# Mutating an antibody Fv against a bacterial AMP-binding enzyme C-terminal domain-containing protein

Target sequence: MIISGGVNIYPQETEDVLITHPDIADVAVFGVPNEEMGEEVKAVVQPHDMSRAGKALEADLIAYCKTRLSAIKCPRSIDFEAELPRTPTGKLVKRHLRDRYWPKATAKI

Starting Fv, with heavy (HC) and light (LC) chains each numbered sequentially: VH: QVQLKQSGPGLVQPSQSLSITCTVSGFPLAYYRFHWVRQSPGKGLEWLGVIRRNGKKYYNTPFTSRLSINKDNSKSQVFFKMNSLQSNDTAIYYCARSNPESPGAMRYWGQGTLVTVSA VL: DILLTQSPVILSVSPGERVSFSCRASQSIWKNLHWYQQRTNGSPRLLIKYASLLESGIPSRFSGSGSGTDFTLSINSVESEDIADYYCQQSGSNTQTFGAGTKLELK

Backbone model:
Amino acid sequence: MIISGGVNIYPQETEDVLITHPDIADVAVFGVPNEEMGEEVKAVVQPHDMSRAGKALEADLIAYCKTRLSAIKCPRSIDFEAELPRTPTGKLVKRHLRDRYWPKATAKI
Amino acid sequence: QVQLKQSGPGLVQPSQSLSITCTVSGFPLAYYRFHWVRQSPGKGLEWLGVIRRNGKKYYNTPFTSRLSINKDNSKSQVFFKMNSLQSNDTAIYYCARSNPESPGAMRYWGQGTLVTVSA
Amino acid sequence: DILLTQSPVILSVSPGERVSFSCRASQSIWKNLHWYQQRTNGSPRLLIKYASLLESGIPSRFSGSGSGTDFTLSINSVESEDIADYYCQQSGSNTQTFGAGTKLELK
């Protein structure tokens, strides 16, 4: 759960929208620090074609979310990876993605 | 304990093939991905390719025509084969493994295999 | 291919000094940048992953920062065992690349 400006945001809802985009092979959505709101929505995306990763695809994906979700649930930014961190059984290790964006002293259990 | 142990020949004639076996212990091979990297005085560290858990392979573009990476899960072995070696292929060749939580980073490395291609 | 440019080529420092290594990518790789140490006759050793995450077993004097195109590895108090070559490596595409390295030596 992401808390932005006191609003509860469930990452699965945004993930379910993003995964329907034809260029996306995998996605993870989570909260990252925002001074004003506490947290903001961040997505990390694995595209089918990693050569497409960049600002144009980021803008396209954010616009895609804005037509399908309320603004607060849309990612404010998107980073790209060639391969998301999944266990051998296929479980997403979202903690390791999120830790990249949080201050070192606030590692989550 | 995680170990990657490399074997293979040190001296190779021009135009011949290079084969290196990376034998792993301390973990099930099937769950991980393996990279091959070489290091030479002229070109430094050079990523050659990867075999992922599902067997899918990605090769660095200059090597796609002559490089083959395979594995045998039951023998805990990863195989590297490169054809048509020339003198500029002289290098130390490494196998390396990434962790699932950090797929882009190479956490464990073999001891390296020095390969010399005679002129 | 994504080019990684490391600077400087050589760093000469005294023990106890703070030192910083620079790596610049030719295009954004977001946080997909990793740092390695290589001692003479040794295999590369992973220090920092994803720009800022310290690998298990690496001394806390090592740290990393950056995102996008500009990345920094720092040692806050250099020790004699830190004499080595340092490399950055990117995983921001399906093909990976390394920088040319920075040599750390004692004065």
């Amino acid at each position: 759960m992401i808390i932005s400006g006191g609003v509860n945001i469930y990452p699965q809802e945004t993930e379910d929208v993003l995964i329907t985009h034809p260029d996306i092979a995998d996605v993870a959505v989570f909260g990252v620090p925002n001074e004003e709101m506490g947290e903001e929505v961040k997505a990390v995306v694995q595209p089918h074609d990693m050569s497409r990763a960049g600002k144009a695809l980021e803008a396209d994906l954010i616009a895609y979310c804005k037509t399908r979700l309320s603004a607060i649930k849309c990612p404010r930014s998107i980073d790209f990876e060639a391969e998301l961190p999944r266990t051998p059984t296929g479980k997403l290790v979202k903690r390791h993605l999120r830790d990249r964006y949080w201050p070192k002293a606030t590692a989550k259990i | 304990q995680v170990q990657l142990k490399q074997s293979g020949p040190g001296l190779v004639q021009p135009s011949q093939s290079l084969s290196i076996t990376c034998t792993v212990s301390g973990f099930p091979l099937a769950y991980y991905r393996f990279h091959w990297v070489r290091q030479s005085p002229g070109k430094g560290l050079e990523w050659l390719g990867v075999i992922r858990r599902n067997g899918k392979k990605y090769y660095n573009t200059p090597f796609t025509s002559r490089l083959s990476i395979n594995k045998d899960n039951s023998k805990s072995q990863v195989f590297f084969k490169m054809n048509s070696l020339q003198s500029n292929d002289t290098a130390i060749y490494y196998c390396a493994r990434s962790n699932p939580e950090s797929p882009g980073a190479m956490r464990y490395w073999g001891q390296g295999t020095l390969v010399t291609v005679s002129a | 291919d994504i080019l990684l440019t490391q600077s400087p080529v050589i760093l000469s420092v005294s023990p106890g000094e703070r030192v910083s290594f620079s790596c610049r990518a030719s295009q954004s790789i977001w946080k997909n940048l990793h740092w390695y140490q290589q001692r003479t006759n040794g295999s590369p050793r992973l220090l920092i992953k994803y720009a800022s995450l310290l690998e298990s077993g690496i001394p806390s004097r090592f740290s990393g920062s950056g995102s996008g195109t500009d990345f920094t590895l720092s040692i806050n108090s250099v020790e004699s065992e830190d004499i080595a070559d340092y490399y950055c490596q990117q995983s921001g595409s399906n093909t990976q690349t390394f920088g040319a390295g920075t040599k750390l030596e004692l004065k």

All structures and binding effects here are computed, and none has been tested by experiment.

## Candidate 1: LC K31F/S52W

LC Lys31 in CDR-L1 rests against target Arg100 and Tyr101, while LC Ser52 in CDR-L2 grazes that arginine. Predicted binding is greatly reduced, so the starting design remains the template. The model cannot place this variant reliably. Two aromatic side chains may crowd the site, but their effects cannot be separated.

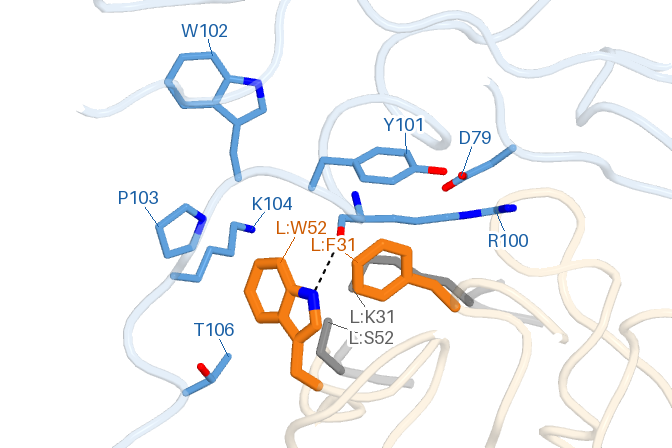
LC K31F/S52W, with old side chains in gray, new ones in orange, and target residues including Arg100 and Tyr101 in blue. Each close-up shows one of several predicted models, with close polar atoms joined by dashes; the text follows the consensus of the predictions, so the two can differ.

## Candidate 2: HC E101Y

HC Glu101 in CDR-H3 lies against target His96. With tyrosine here, computed binding goes down sharply. No dependable binding geometry emerges, though the ring's bulk or the lost negative charge could be responsible.

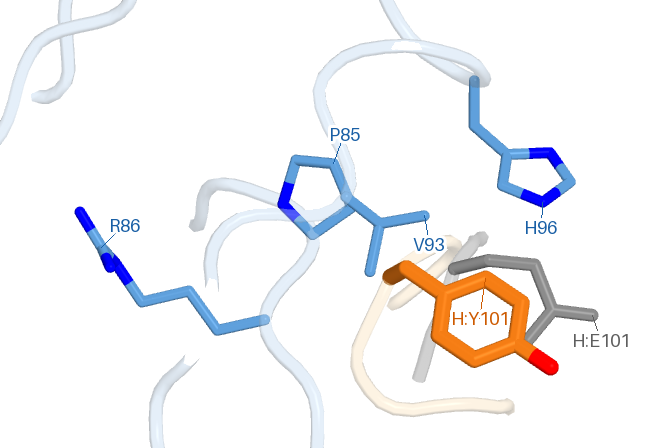
HC E101Y laid onto the template's pose, near target Val93 and His96.

## Candidate 3: HC R33L

HC Arg33 in CDR-H1 packs against target Glu83 and forms a salt bridge with it. The candidate is predicted to bind far more weakly. Leucine only brushes the glutamate and cannot pair with its charge. That loss apparently outweighs new contacts from HC Glu101 to target Arg86 and Thr87.

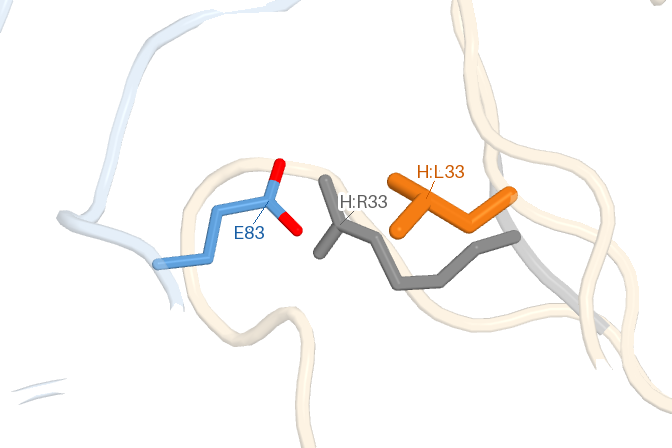
HC R33L beside target Glu83.

## Candidate 4: LC L53Y/S93D

LC Leu53 in CDR-L2 sits on the target's helical Asp99 and Arg100, and LC Ser93 in CDR-L3 skims target Met50 and Ala82. By the model, this pair is much less likely to bind. Its placement is uncertain, leaving open whether the larger ring or the added charge is at fault.

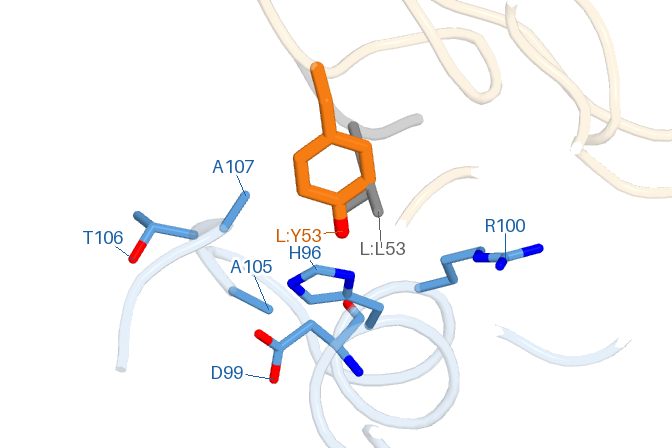
LC L53Y near target Asp99 and Arg100.

## Candidate 5: HC R33K

Lysine replaces HC Arg33, the salt-bridge partner of target Glu83. Predicted binding is improved, and this candidate becomes the template. Lysine keeps the bridge without arginine's packing, and HC Glu101 gains contact with target Val93. Taken with the leucine result, this suggests that positive charge matters more here than contact area.

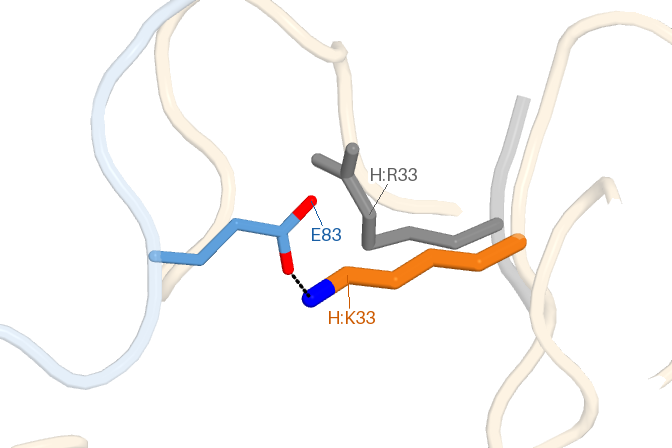
HC R33K beside target Glu83.

## Candidate 6: LC L53I/G92E

LC Leu53 contacts target Asp99 and Arg100, while LC Gly92 in CDR-L3 just reaches target Met50. Computed binding falls steeply, and the template stays. The modelled complex is too uncertain to read. Isoleucine's branching near the backbone may fit poorly, or glutamate may not suit the glycine's position.

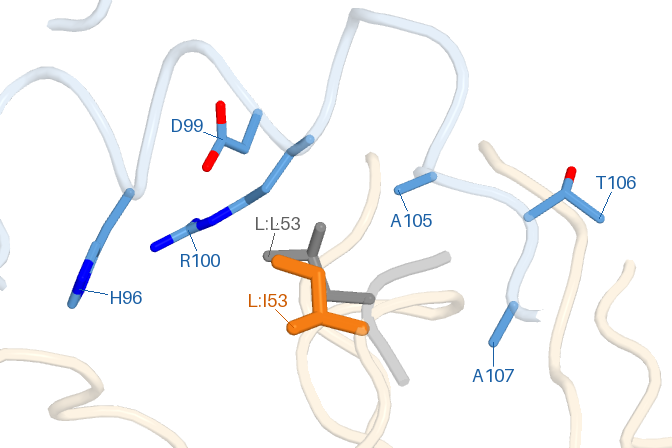
LC L53I with target His96, Asp99 and Arg100.

## Candidate 7: LC N32F/L53F

LC Asn32 in CDR-L1 hydrogen-bonds to the backbone of target Phe80, a strand residue, and LC Leu53 leans on target Asp99 and Arg100. Much weaker binding is predicted. There is no trustworthy structure to inspect, but a phenylalanine side chain cannot make asparagine's hydrogen bond, which may be part of the cost.

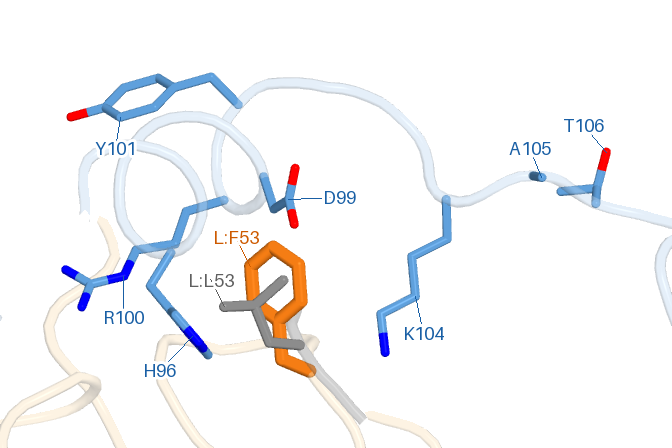
LC L53F near target Asp99, Arg100 and Tyr101.

## Candidate 8: HC R107T / LC S52N

HC Arg107 in CDR-H3 has no persistent target contact. In the current template, LC Ser52 hydrogen-bonds to the backbone of target Arg100. This candidate is predicted to bind more tightly, and both mutations enter the template.

LC Asn52 keeps the hydrogen bond and adds packing against the same arginine, whose backbone now also bonds to LC Lys31. HC Thr107 still lacks a steady partner. A better polar fit to the helix is a plausible reason, although an indirect contribution from the HC mutation cannot be excluded.

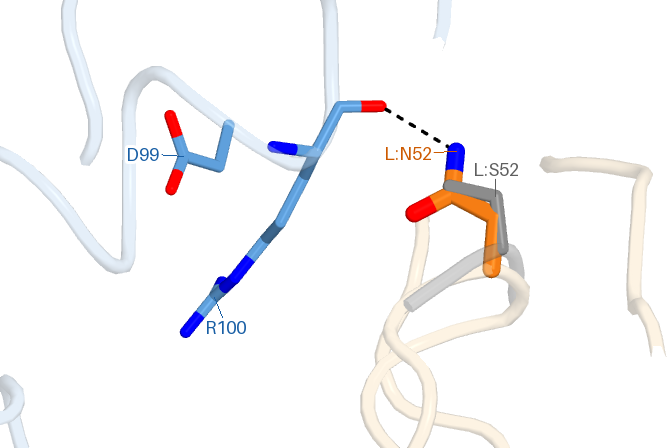
LC S52N beside target Asp99 and Arg100.

## Candidate 9: HC Y31D / LC I29V

HC Tyr31 in CDR-H1 lightly touches Pro88 in a target loop, while LC Ile29 in CDR-L1 makes no lasting contact. Computed binding goes up, and the template takes both mutations.

HC Asp31 packs against the proline, and LC Val29 remains without steady contact. HC Arg53 moves its hydrogen bond from the backbone of target Pro88 to that of Arg86. Meanwhile, HC Pro100 loses a backbone hydrogen bond with target Arg86, and LC Asn52 loses its packing on target Arg100. These mixed changes do not clearly explain the gain.

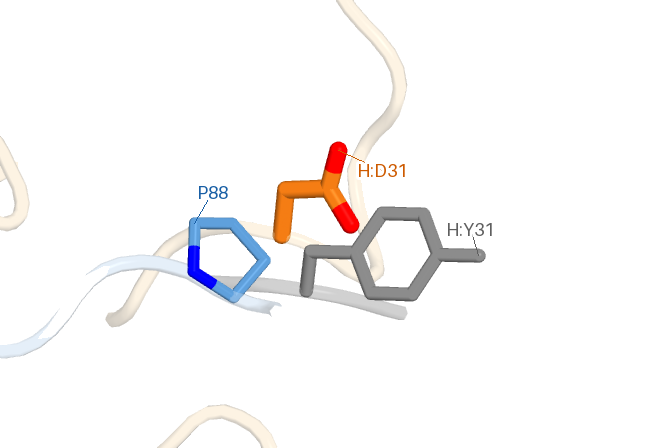
HC Y31D beside target Pro88.

## Candidate 10: LC N52D

LC Asn52 hydrogen-bonds to the backbone of target Arg100. Despite aspartate's similar shape, predicted binding is strongly reduced, so asparagine stays. LC Asp52 trades that bond for packing and a salt bridge with target Lys104. Other LC contacts form, but HC Glu101 leaves target Val93. Serine and asparagine side chains can donate a hydrogen bond to a backbone carbonyl, whereas charged aspartate cannot, which probably matters more than the new bridge.

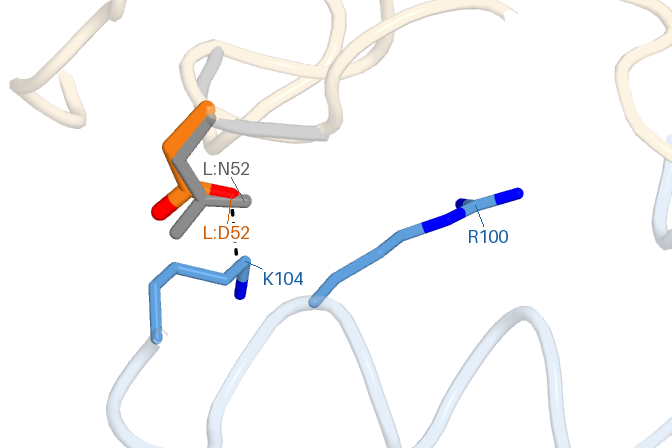
LC N52D with target Arg100 and Lys104.

## Candidate 11: HC E101N / LC G92Y

HC Glu101 rests on target Val93 and His96, and LC Gly92 grazes target Met50. The model finds this variant far less likely to bind and gives it no reliable position. Lost charge at one site or added bulk at the other could be the cause.

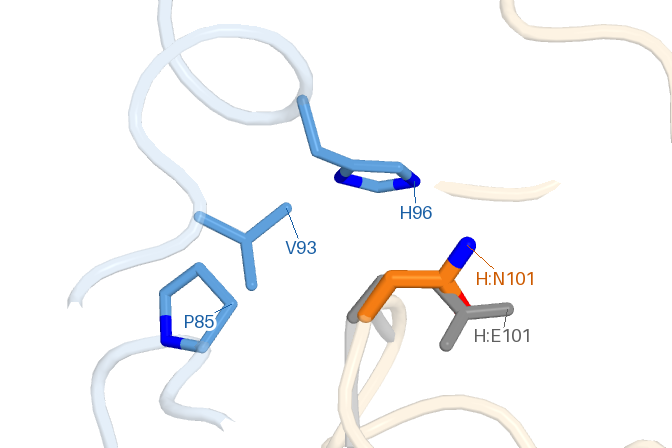
HC E101N laid onto the template's pose, near target Pro85, Val93 and His96.

## Candidate 12: LC K31Q/G92W

LC Lys31 packs against target Arg100 and Tyr101 and bonds to the arginine's backbone, while LC Gly92 has only marginal contact with target Met50. Computed binding drops a long way.

LC Gln31 still touches the arginine but hydrogen-bonds to the tyrosine instead. LC Trp92 spreads over target Met50, Ala53, Phe80 and Glu81. However, HC Arg52 loses its salt bridge to target Glu83, HC Arg53 its bond to target Arg86, and HC Glu101 its contact with target Val93. The new LC packing may come at the expense of the HC fit.

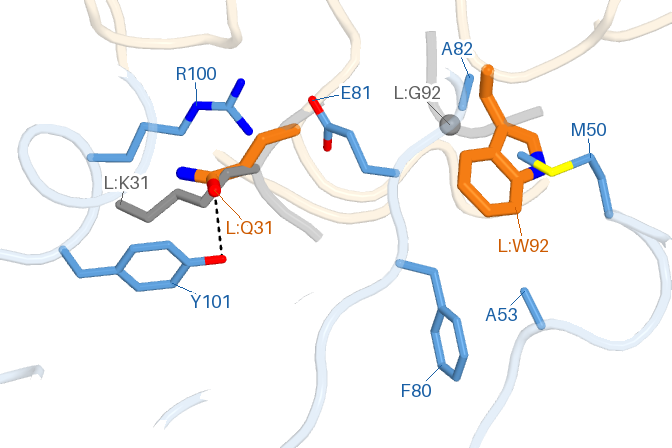
LC K31Q/G92W with target Met50, Phe80, Arg100 and Tyr101.

## Candidate 13: HC R53Y / LC K31V

HC Arg53 in CDR-H2 and LC Lys31 hydrogen-bond to the target backbone at Arg86 and Arg100, respectively. The variant is predicted to bind much more weakly. HC Tyr53 now packs against target Pro88, and LC Val31 retains only the contact with target Tyr101. Both hydrogen bonds disappear, and extra packing by LC Trp30 and Asn32 seems a poor substitute.

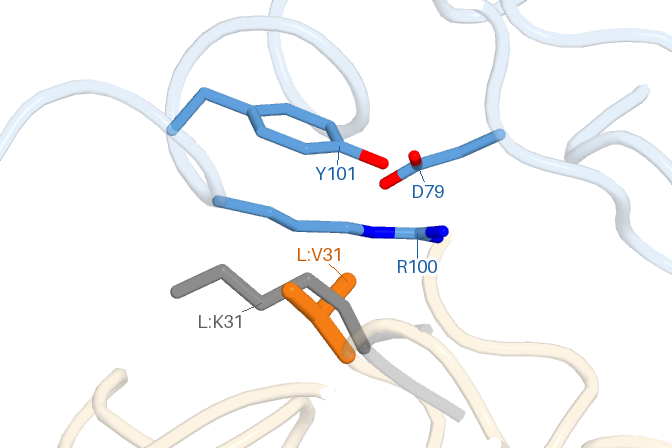
LC K31V near target Asp79, Arg100 and Tyr101.

## Candidate 14: HC S102R / LC N52R

HC Ser102 in CDR-H3 has no stable target partner, whereas LC Asn52 bonds to the backbone of target Arg100. Predicted binding is heavily reduced. The geometry is unresolved, but two long, positive side chains might crowd or repel that target arginine.

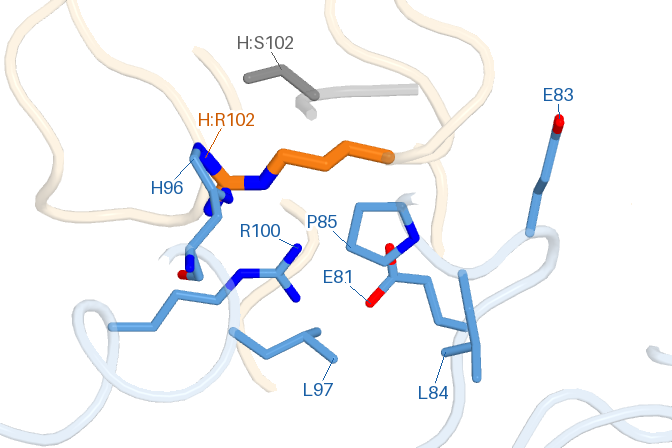
HC S102R laid onto the template's pose, near target Glu83, His96 and Arg100.

## Candidate 15: HC S102G

This mutation removes the side chain of HC Ser102, which makes no consistent target contact. Computed binding goes down markedly, and the model settles on no clear arrangement. Contacts do not explain the result; serine may help hold CDR-H3 in shape, a role that neither flexible glycine nor bulky arginine would necessarily fill.

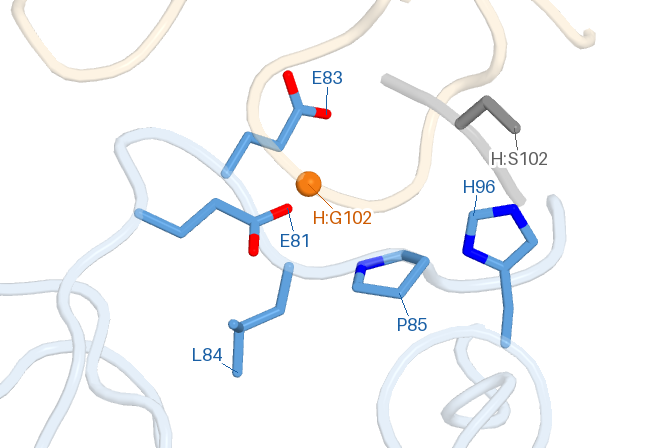
HC S102G laid onto the template's pose, near target Glu83, Pro85 and His96.

## Candidate 16: HC R53I/E101Y

HC Arg53 bonds to the backbone of target Arg86, and HC Glu101 contacts target Val93 and His96. By the model, binding becomes far less likely, so the template is kept. No new contacts can be assigned reliably. HC E101Y was already costly alone in an earlier template, so isoleucine's share is unknown.

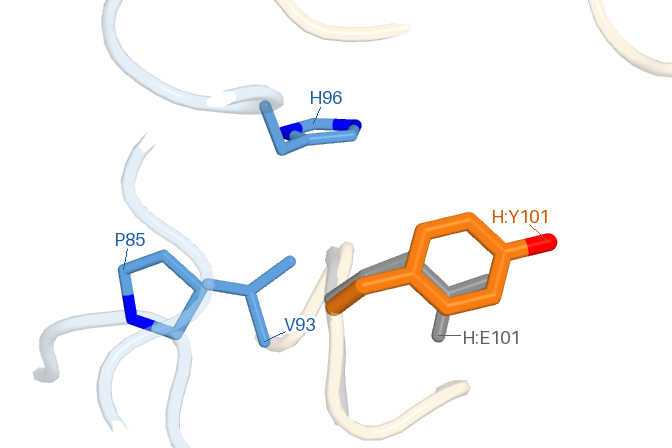
HC E101Y laid onto the template's pose, beside target Pro85, Val93 and His96.

## The final design and what the target wants

Candidate 9 is the best overall. It carries HC Y31D/R33K/R107T and LC I29V/S52N, has a confidently modelled interface, and is predicted to bind far more tightly than the starting Fv.

Final sequence: VH: QVQLKQSGPGLVQPSQSLSITCTVSGFPLADYKFHWVRQSPGKGLEWLGVIRRNGKKYYNTPFTSRLSINKDNSKSQVFFKMNSLQSNDTAIYYCARSNPESPGAMTYWGQGTLVTVSA VL: DILLTQSPVILSVSPGERVSFSCRASQSVWKNLHWYQQRTNGSPRLLIKYANLLESGIPSRFSGSGSGTDFTLSINSVESEDIADYYCQQSGSNTQTFGAGTKLELK

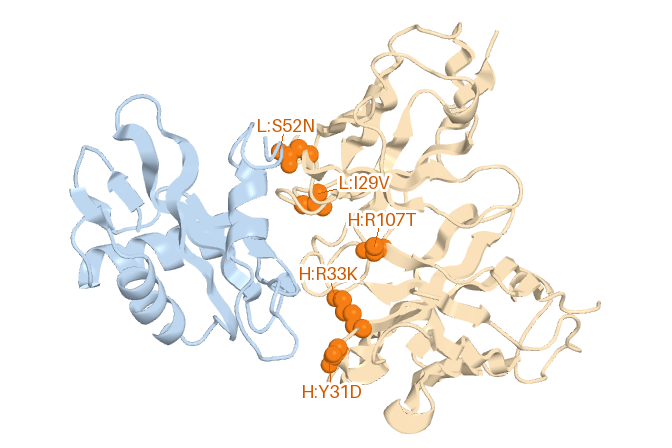
The final complex, with the target pale blue, the binder pale orange, and side chains that differ from the start as orange spheres.

Along the target loop from Glu83 to Pro88, the predictions favor positive side chains: HC Lys33 and Arg52 pair with target Glu83, and HC Arg53 bonds to the backbone of target Arg86. HC Asp31 and Pro103 pack against this loop. HC Glu101, against target Val93 and His96, is best retained along with its neighbor HC Ser102.

At the target helix around Arg100, the predictions favor hydrogen-bond donors, LC Lys31 and Asn52, supported by packing from LC Tyr50 and Leu53. The target strand around Phe80 takes the aromatic LC Trp30 and the amide of LC Asn32.

The modelled results argue against removing the charge at HC 33, placing an acid at LC 52, or trading hydrogen bonds to the target backbone for hydrophobic contact. Replacing LC Leu53 or enlarging LC Gly92 also looks unfavorable, although that evidence comes only from paired mutations.